# Designing a minibinder against CheW

The target is the chemotaxis protein CheW from Peribacillus tepidiphilus: MAKQLVIQVGQVEFGISINHVISIEKMVTPSPLPLMPEYFMGLVDIRQKIVPLIDMNGILYNKKTKITDNTRLVIIDIDNLPIALIVDEAKEIIIIDSQEIKPLQSLLTTDTSFFEGVVRLNHRLVSLIDIKKLLNGLTNLEQIREQVSLYQS

The starting design is a minibinder of 90 residues: MSELEMIRKALKKQKSYNTEEAEKLVKEAYEEYKDDYVGELGMTDEELIEELAILLESYVEENGGKIKDLDDFEKLVDNSYNVYKYFKEN

The binder meets the target with its third and fourth helices. From helix 4, Val83, Tyr86 and Phe87 rest on a largely hydrophobic surface that includes target Leu5, Ile18, Val21, Ile24 and Ile93. From helix 3, Glu51 forms a salt bridge with target Lys3, and Glu62 hydrogen-bonds to target Asn19.

All structures and outcomes here are computed predictions, not measurements. Each step changes the current lead, meaning the best binder so far, and is judged against it.

## 1. Positions 15 and 82

With lysine 15 to leucine and asparagine 82 to valine, the complex is predicted to be far looser. Binder Lys15 lies in a loop with no steady target contact, while Asn82 in helix 4 rests against target Ser23. Both changes replace polar groups with hydrocarbon, but the variant has no reliable pose to show which matters.

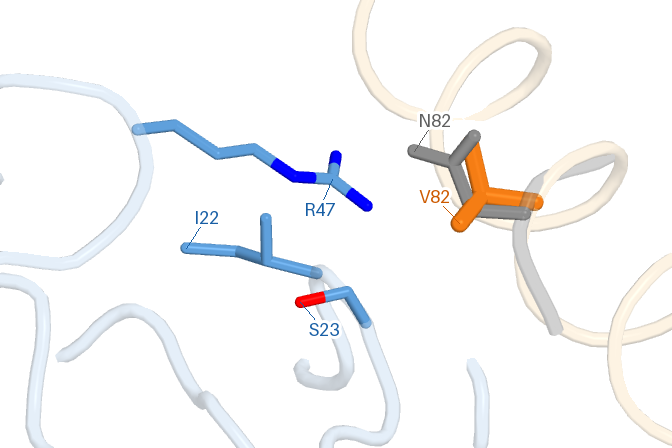
Asparagine 82 to valine near target Ile22, Ser23 and Arg47, with the old side chain gray, the new one orange and target residues blue. Only one of the repeated predictions is pictured each time, with dashes for its possible hydrogen bonds; the description keeps to bonds found in a majority of the models.

## 2. Positions 57 and 79

Given glutamate 57 to leucine and asparagine 79 to isoleucine, the binder is expected to bind much more loosely. Binder Glu57 in helix 3 only grazes target Met1, and Asn79 in helix 4 packs against target Ile22. Isoleucine might seem a natural partner for Ile22, yet the model cannot place this variant with confidence.

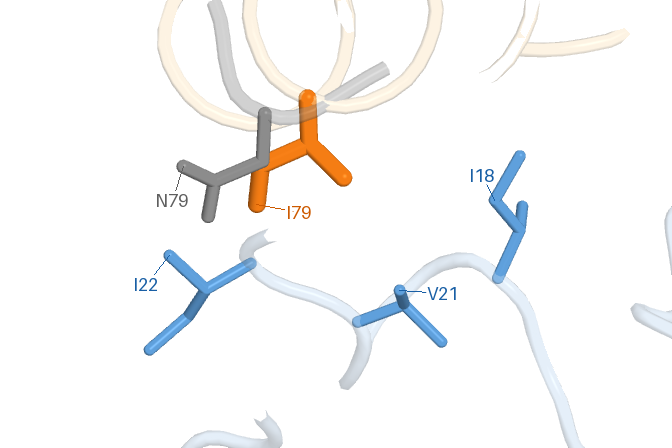
Asparagine 79 to isoleucine, with target Ile18, Val21 and Ile22.

## 3. Positions 79 and 87

Predicted binding with asparagine 79 to phenylalanine and phenylalanine 87 to tyrosine worsens sharply, and no dependable pose emerges. Binder Phe87 in helix 4 nestles among target Leu5, Ile24, Ala90, Lys91, Glu92 and Ile93. An added hydroxyl may be hard to bury there, though the new ring at 79, beside target Ile22, could also be responsible.

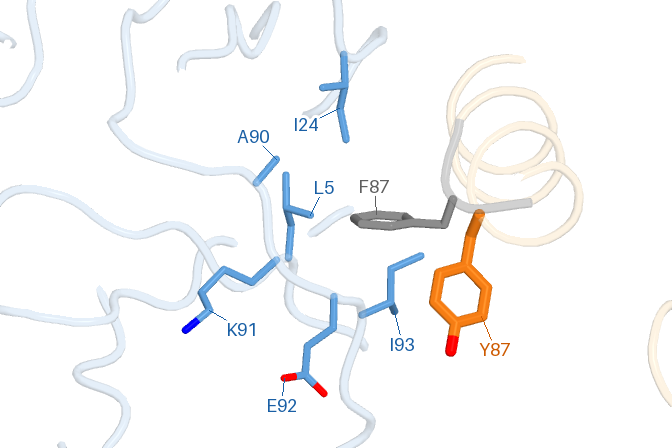
Phenylalanine 87 to tyrosine, laid onto the earlier pose, with target Leu5, Ile24, Ala90 and Ile93.

## 4. Positions 55 and 86

With leucine 55 to methionine and tyrosine 86 to leucine in place, the binder is expected to bind far worse, and its placement is uncertain. Binder Leu55 in helix 3 just brushes target Ile18 and Asn19. Tyr86 in helix 4 packs against target Ile24 and Arg72 and hydrogen-bonds to the latter. Leucine offers neither the ring nor the hydroxyl, which may explain the loss.

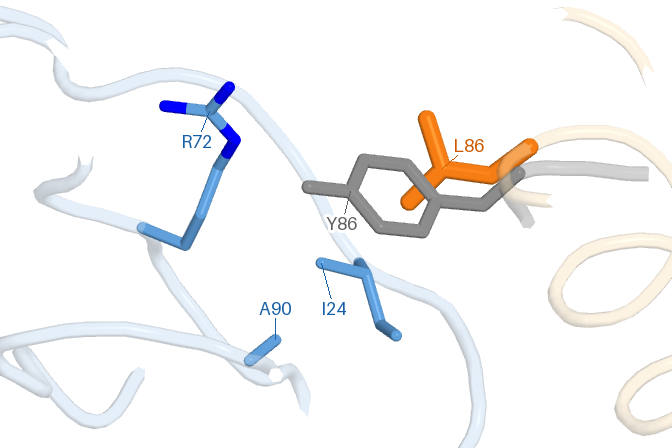
Tyrosine 86 to leucine, laid onto the earlier pose, with target Ile24, Arg72 and Ala90.

## 5. Positions 57 and 87

Glutamate 57 to aspartate with phenylalanine 87 to isoleucine is a large predicted loss for binding, again without a trustworthy pose. The first change shortens a peripheral side chain and keeps its charge. The second is the likelier cause: isoleucine is hydrophobic, but may not fill the space between target Leu5, Ile24 and Ile93 as a flat ring does.

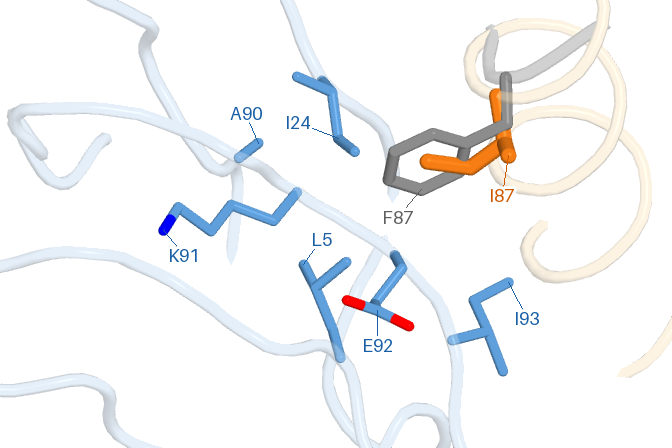
Phenylalanine 87 to isoleucine among target Leu5, Ile24, Ala90 and Ile93.

## 6. Positions 55 and 84

The variant with leucine 55 to methionine and tyrosine 84 to glutamate is predicted to bind more tightly than the current lead. Where leucine made glancing contact, the longer, flexible Met55 packs against target Lys3 and Ile18 and makes a backbone hydrogen bond with Asn19. In helix 4, Glu84 replaces tyrosine's hydrogen bond to target Lys3 with a salt bridge and still rests on Ile93.

Nearby, binder Glu51 gains packing on target Ile95, Ile54 trades target Lys3 for Met1 and Ala2, and Glu62 lets go of target Asn19. Either change could account for the gain, and both carry forward.

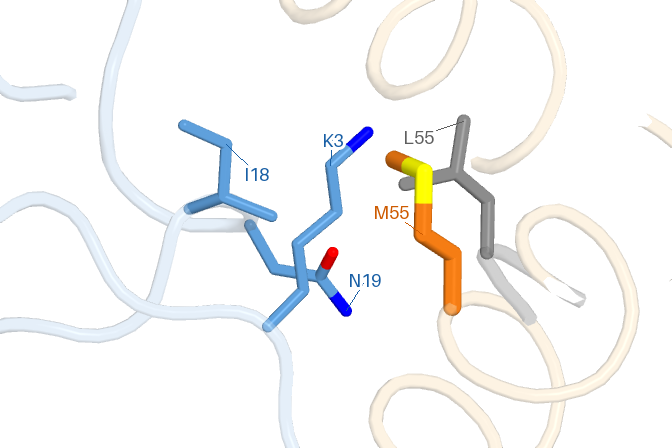
Leucine 55 to methionine, with target Lys3, Ile18 and Asn19.

## 7. Positions 27 and 55

With lysine 27 to leucine and methionine 55 to leucine, the complex is predicted to be far looser, and the model settles on no convincing pose. Binder Lys27 in helix 2 has no steady target contact, so suspicion falls on losing methionine's reach toward target Lys3 and Ile18. An effect of Leu27 on the binder's own fold remains possible.

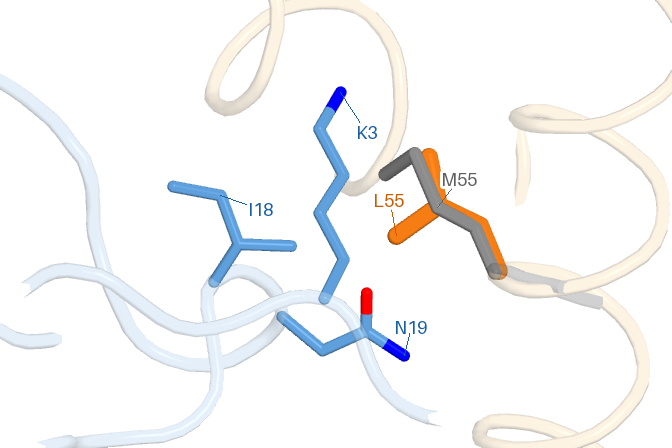
Methionine 55 to leucine, laid onto the earlier pose, with target Lys3, Ile18 and Asn19.

## 8. Positions 54 and 86

Given isoleucine 54 to serine and tyrosine 86 to valine, the binder is predicted to bind much more loosely and cannot be placed reliably. Binder Ile54 in helix 3 covers target Met1, Ala2 and Ile95, while Tyr86 engages target Ile24 and Arg72. Both replacements are smaller, so packing probably suffers on both helices.

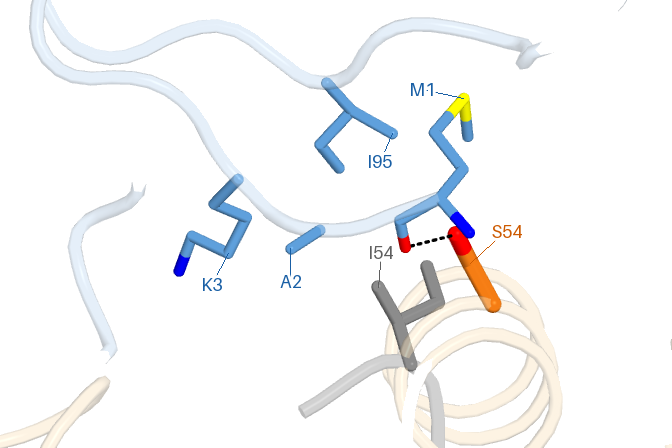
Isoleucine 54 to serine, with target Met1, Ala2, Lys3 and Ile95.

## 9. Positions 54 and 84

Computed binding with isoleucine 54 to glutamate and glutamate 84 to lysine worsens greatly. Binder Glu54 gives up isoleucine's packing and only grazes target Lys3. Lys84 puts a positive charge beside that same lysine, so attraction probably becomes repulsion. Binder Ser58 and Glu62 gain hydrogen bonds to target Asn19, but Met55 loses its packing on target Lys3 and Ile18.

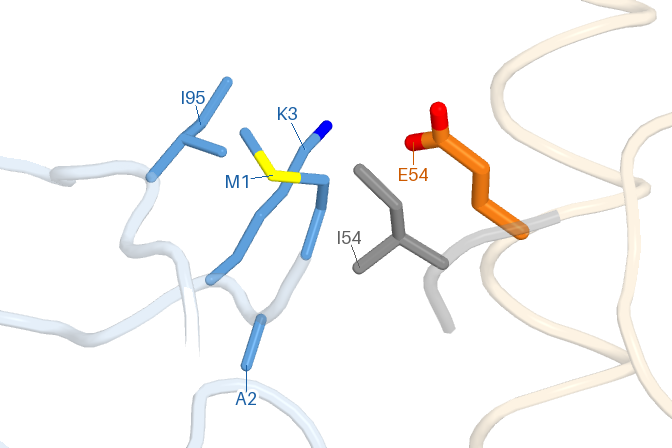
Isoleucine 54 to glutamate, with target Met1, Ala2, Lys3 and Ile95.

## 10. Positions 14 and 84

With glutamine 14 to glutamate and glutamate 84 to alanine, the binder is expected to bind far worse. In helix 1, Glu14 turns a faint touch on target Met1 into packing and a hydrogen bond to its backbone. Ala84, however, loses both the salt bridge to target Lys3 and the contact with Ile93. New contacts at the edge apparently cannot replace these, and the loss without any added positive charge suggests that the glutamate at 84 itself contributes.

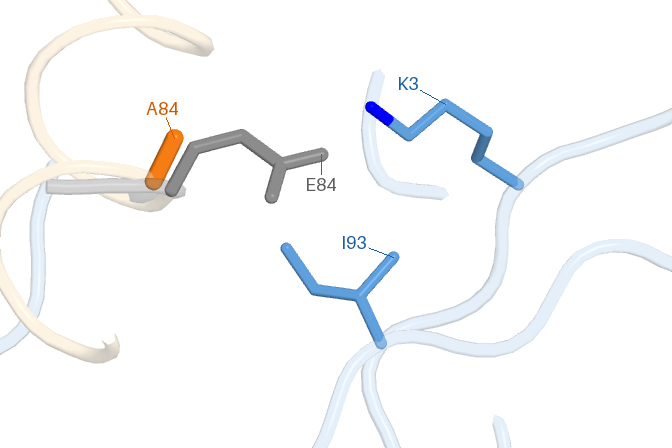
Glutamate 84 to alanine, with target Lys3 and Ile93.

## 11. Positions 58 and 77

Serine 58 to glutamate with valine 77 to phenylalanine is a large predicted loss, leaving no credible pose. Binder Ser58 in helix 3 lightly touches target Met1 and Asn19, and Val77 in helix 4 has no steady target contact. Both replacements are bulkier and could crowd the interface or the binder itself, but the contacts do not settle this.

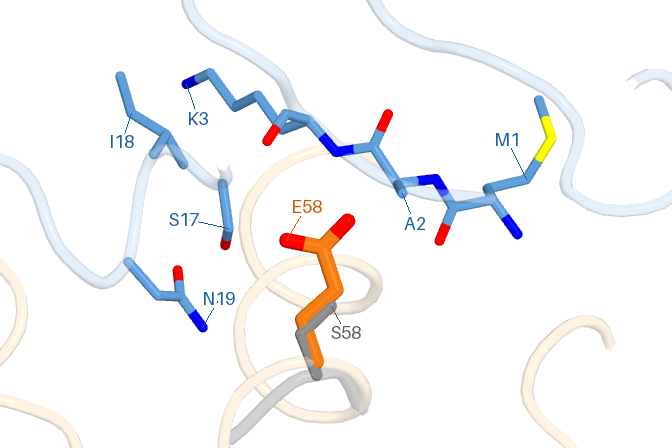
Serine 58 to glutamate, laid onto the earlier pose, with target Met1, Lys3, Ile18 and Asn19.

## 12. Positions 58 and 82

The variant with serine 58 to valine and asparagine 82 to serine is expected to bind far less tightly than the current lead. Binder Val58 now packs against target Asn19, while Ser82, like the asparagine before it, only skims the target near Ile22. Binder Met55 loses its packing on target Ile18. Extra bulk at 58 may disturb that fit, though such modest shifts hardly explain so large a drop.

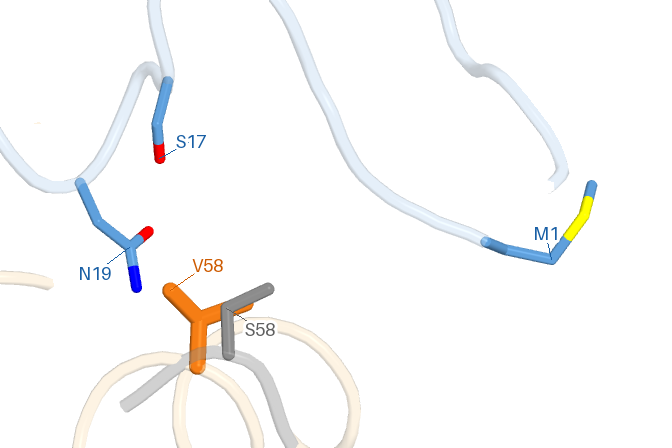
Serine 58 to valine, with target Met1, Ser17 and Asn19.

## 13. Positions 14 and 86

With glutamine 14 to methionine and tyrosine 86 to phenylalanine, the modelled complex is looser. Binder Met14 loses the faint contact with target Met1. Phe86 packs against target Ile24 and Arg72 but lacks the hydroxyl for the hydrogen bond. Elsewhere, binder Met55, Glu62 and Val83 lose contacts with target Ile18, His20 and Val21, respectively. The loss is milder than in the variants with leucine or valine at 86, suggesting that ring and hydroxyl both help.

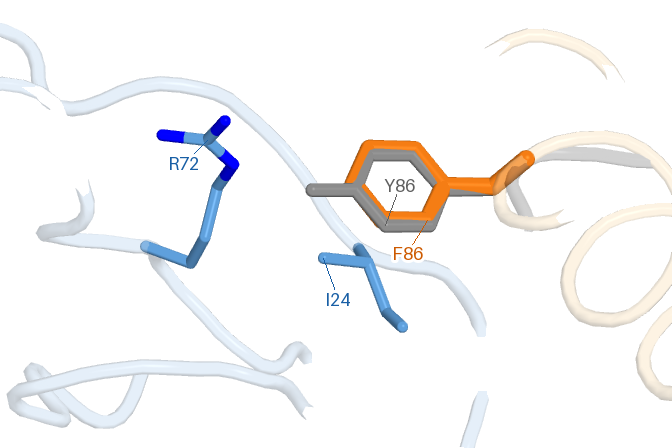
Tyrosine 86 to phenylalanine, with target Ile24 and Arg72.

## 14. Positions 51 and 59

Given glutamate 51 to lysine and tyrosine 59 to phenylalanine, the binder is predicted to bind much more loosely. Position 59 in helix 3 just brushes target Asn19 either way. Lys51 replaces the salt bridge to target Lys3 with a like charge and no longer packs on Ile95. Binder Ile54 and Met55 also shed contacts, so the charge reversal probably unsettles this stretch of helix.

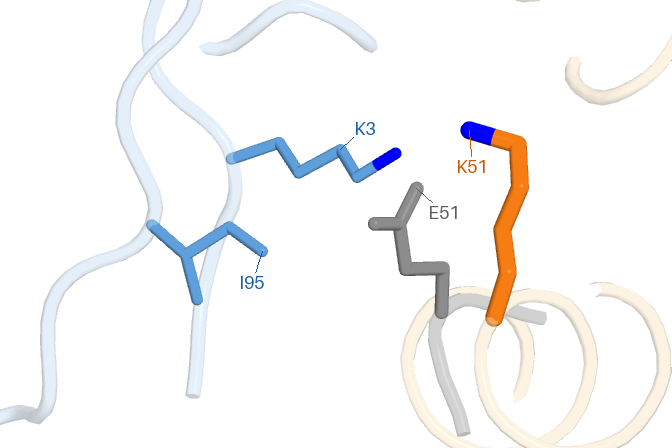
Glutamate 51 to lysine, with target Lys3 and Ile95.

## 15. Positions 76 and 80

Modelled binding with leucine 76 to threonine and serine 80 to arginine, both in helix 4, worsens sharply. The shorter Thr76 loses leucine's packing on target Asn19. Ser80 hydrogen-bonds to target Lys3, whereas Arg80 brings positive charge close to it. Although the arginine reaches target Ile18 and Asn19, the pose shifts, and binder Glu51 and Ile54 lose packing. Its bulk and charge may both be at fault.

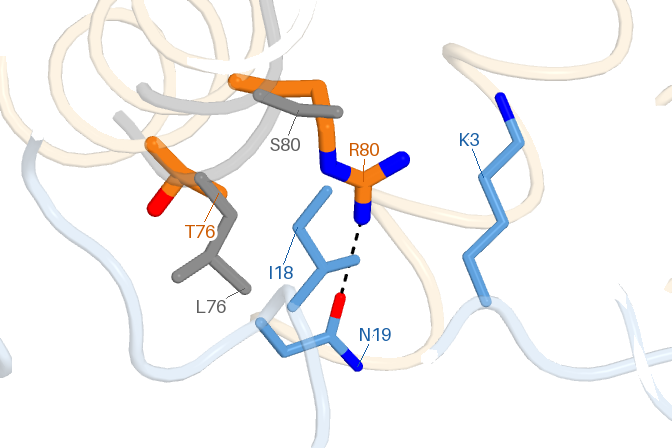
Serine 80 to arginine and leucine 76 to threonine, with target Lys3, Ile18 and Asn19.

## 16. Positions 68 and 76

With lysine 68 to proline and leucine 76 to isoleucine, the binder is predicted to bind better. Loop position 68 has no steady target contact before or after, and Ile76 packs against target Asn19 as leucine does. The contacts therefore do not explain the gain. Proline may stiffen the loop, or isoleucine may fit more snugly. Both changes carry forward.

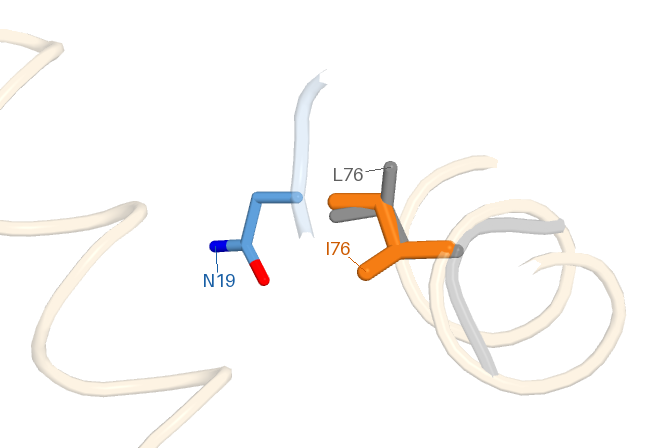
Leucine 76 to isoleucine beside target Asn19.

## 17. Positions 16 and 24

Serine 16 to glycine with lysine 24 to glutamate is predicted to be about neutral for binding. Binder position 16 is in a loop and 24 in helix 2, and neither steadily touches the target before or after. Even a charge reversal seems tolerated here, but the current lead stays unchanged.

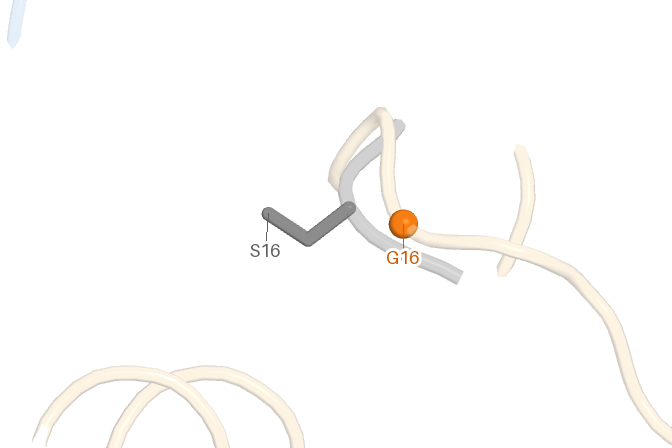
Serine 16 to glycine, with no target residue close enough to be drawn.

## 18. Positions 51 and 59

The variant with glutamate 51 to proline and tyrosine 59 to phenylalanine is predicted to bind far less tightly than the current lead. Binder Pro51 only grazes target Lys3, losing the salt bridge and the packing on Ile95, and proline may also distort helix 3. Phe59 still just brushes target Asn19. Losing Glu51 plausibly explains both this step and step 14, but both include Phe59, so it cannot be excluded.

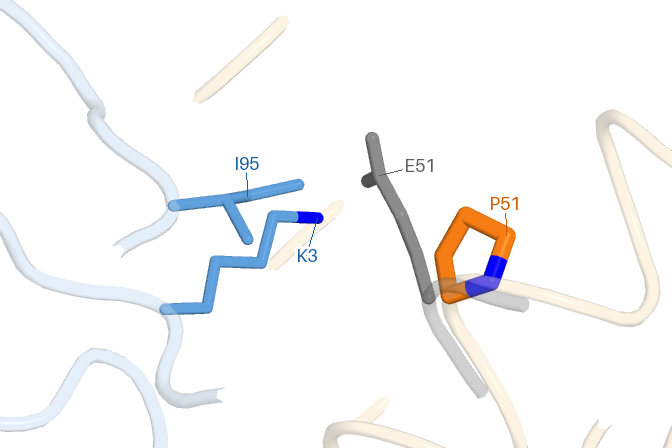
Glutamate 51 to proline, with target Lys3 and Ile95.

## The final design

The best design comes from step 16. It carries leucine 55 to methionine, lysine 68 to proline, leucine 76 to isoleucine and tyrosine 84 to glutamate. It is predicted to bind far better than the starting design, with a confidently modelled interface.

Its sequence is: MSELEMIRKALKKQKSYNTEEAEKLVKEAYEEYKDDYVGELGMTDEELIEELAIMLESYVEENGGKIPDLDDFEKIVDNSYNVEKYFKEN

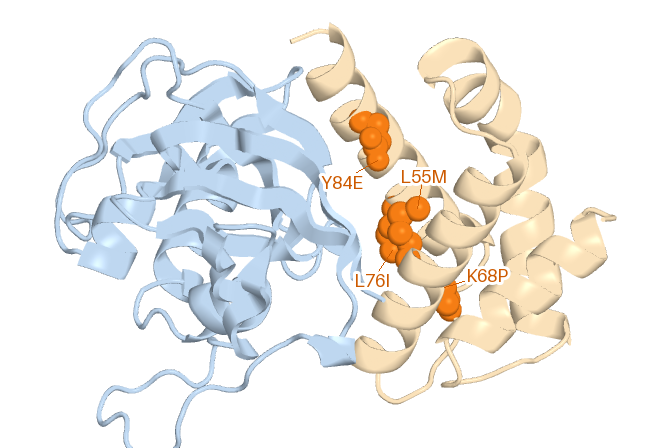
The final complex, with the target pale blue, the binder pale orange and side chains that differ from the start as orange spheres.

## What this target wants

Because changes come in pairs, preferences at single positions are inferences. The predictions favor surrounding target Lys3 with binder glutamates at 51 and 84, a small hydrogen-bonding serine at 80 and methionine packing from 55. Every variant that places a positive charge at 51, 80 or 84 is predicted to fare much worse.

The predictions also favor well-fitted hydrophobic side chains: isoleucine at 54 against target Met1, Ala2 and Ile95, isoleucine at 76 against target Asn19, and phenylalanine at 87 among target Leu5, Ile24 and Ile93. Binder Val83 packs alongside, though it is never varied. Position 86 seems to need tyrosine, with a ring for target Ile24 and a hydroxyl for Arg72.

The predictions argue against shrinking these anchors, putting polar residues at 54 or enlarging binder Ser58. Nor do they support simply making the interface greasier, since no variant with a hydrophobic replacement for binder Asn79 or Asn82 keeps a reliable pose.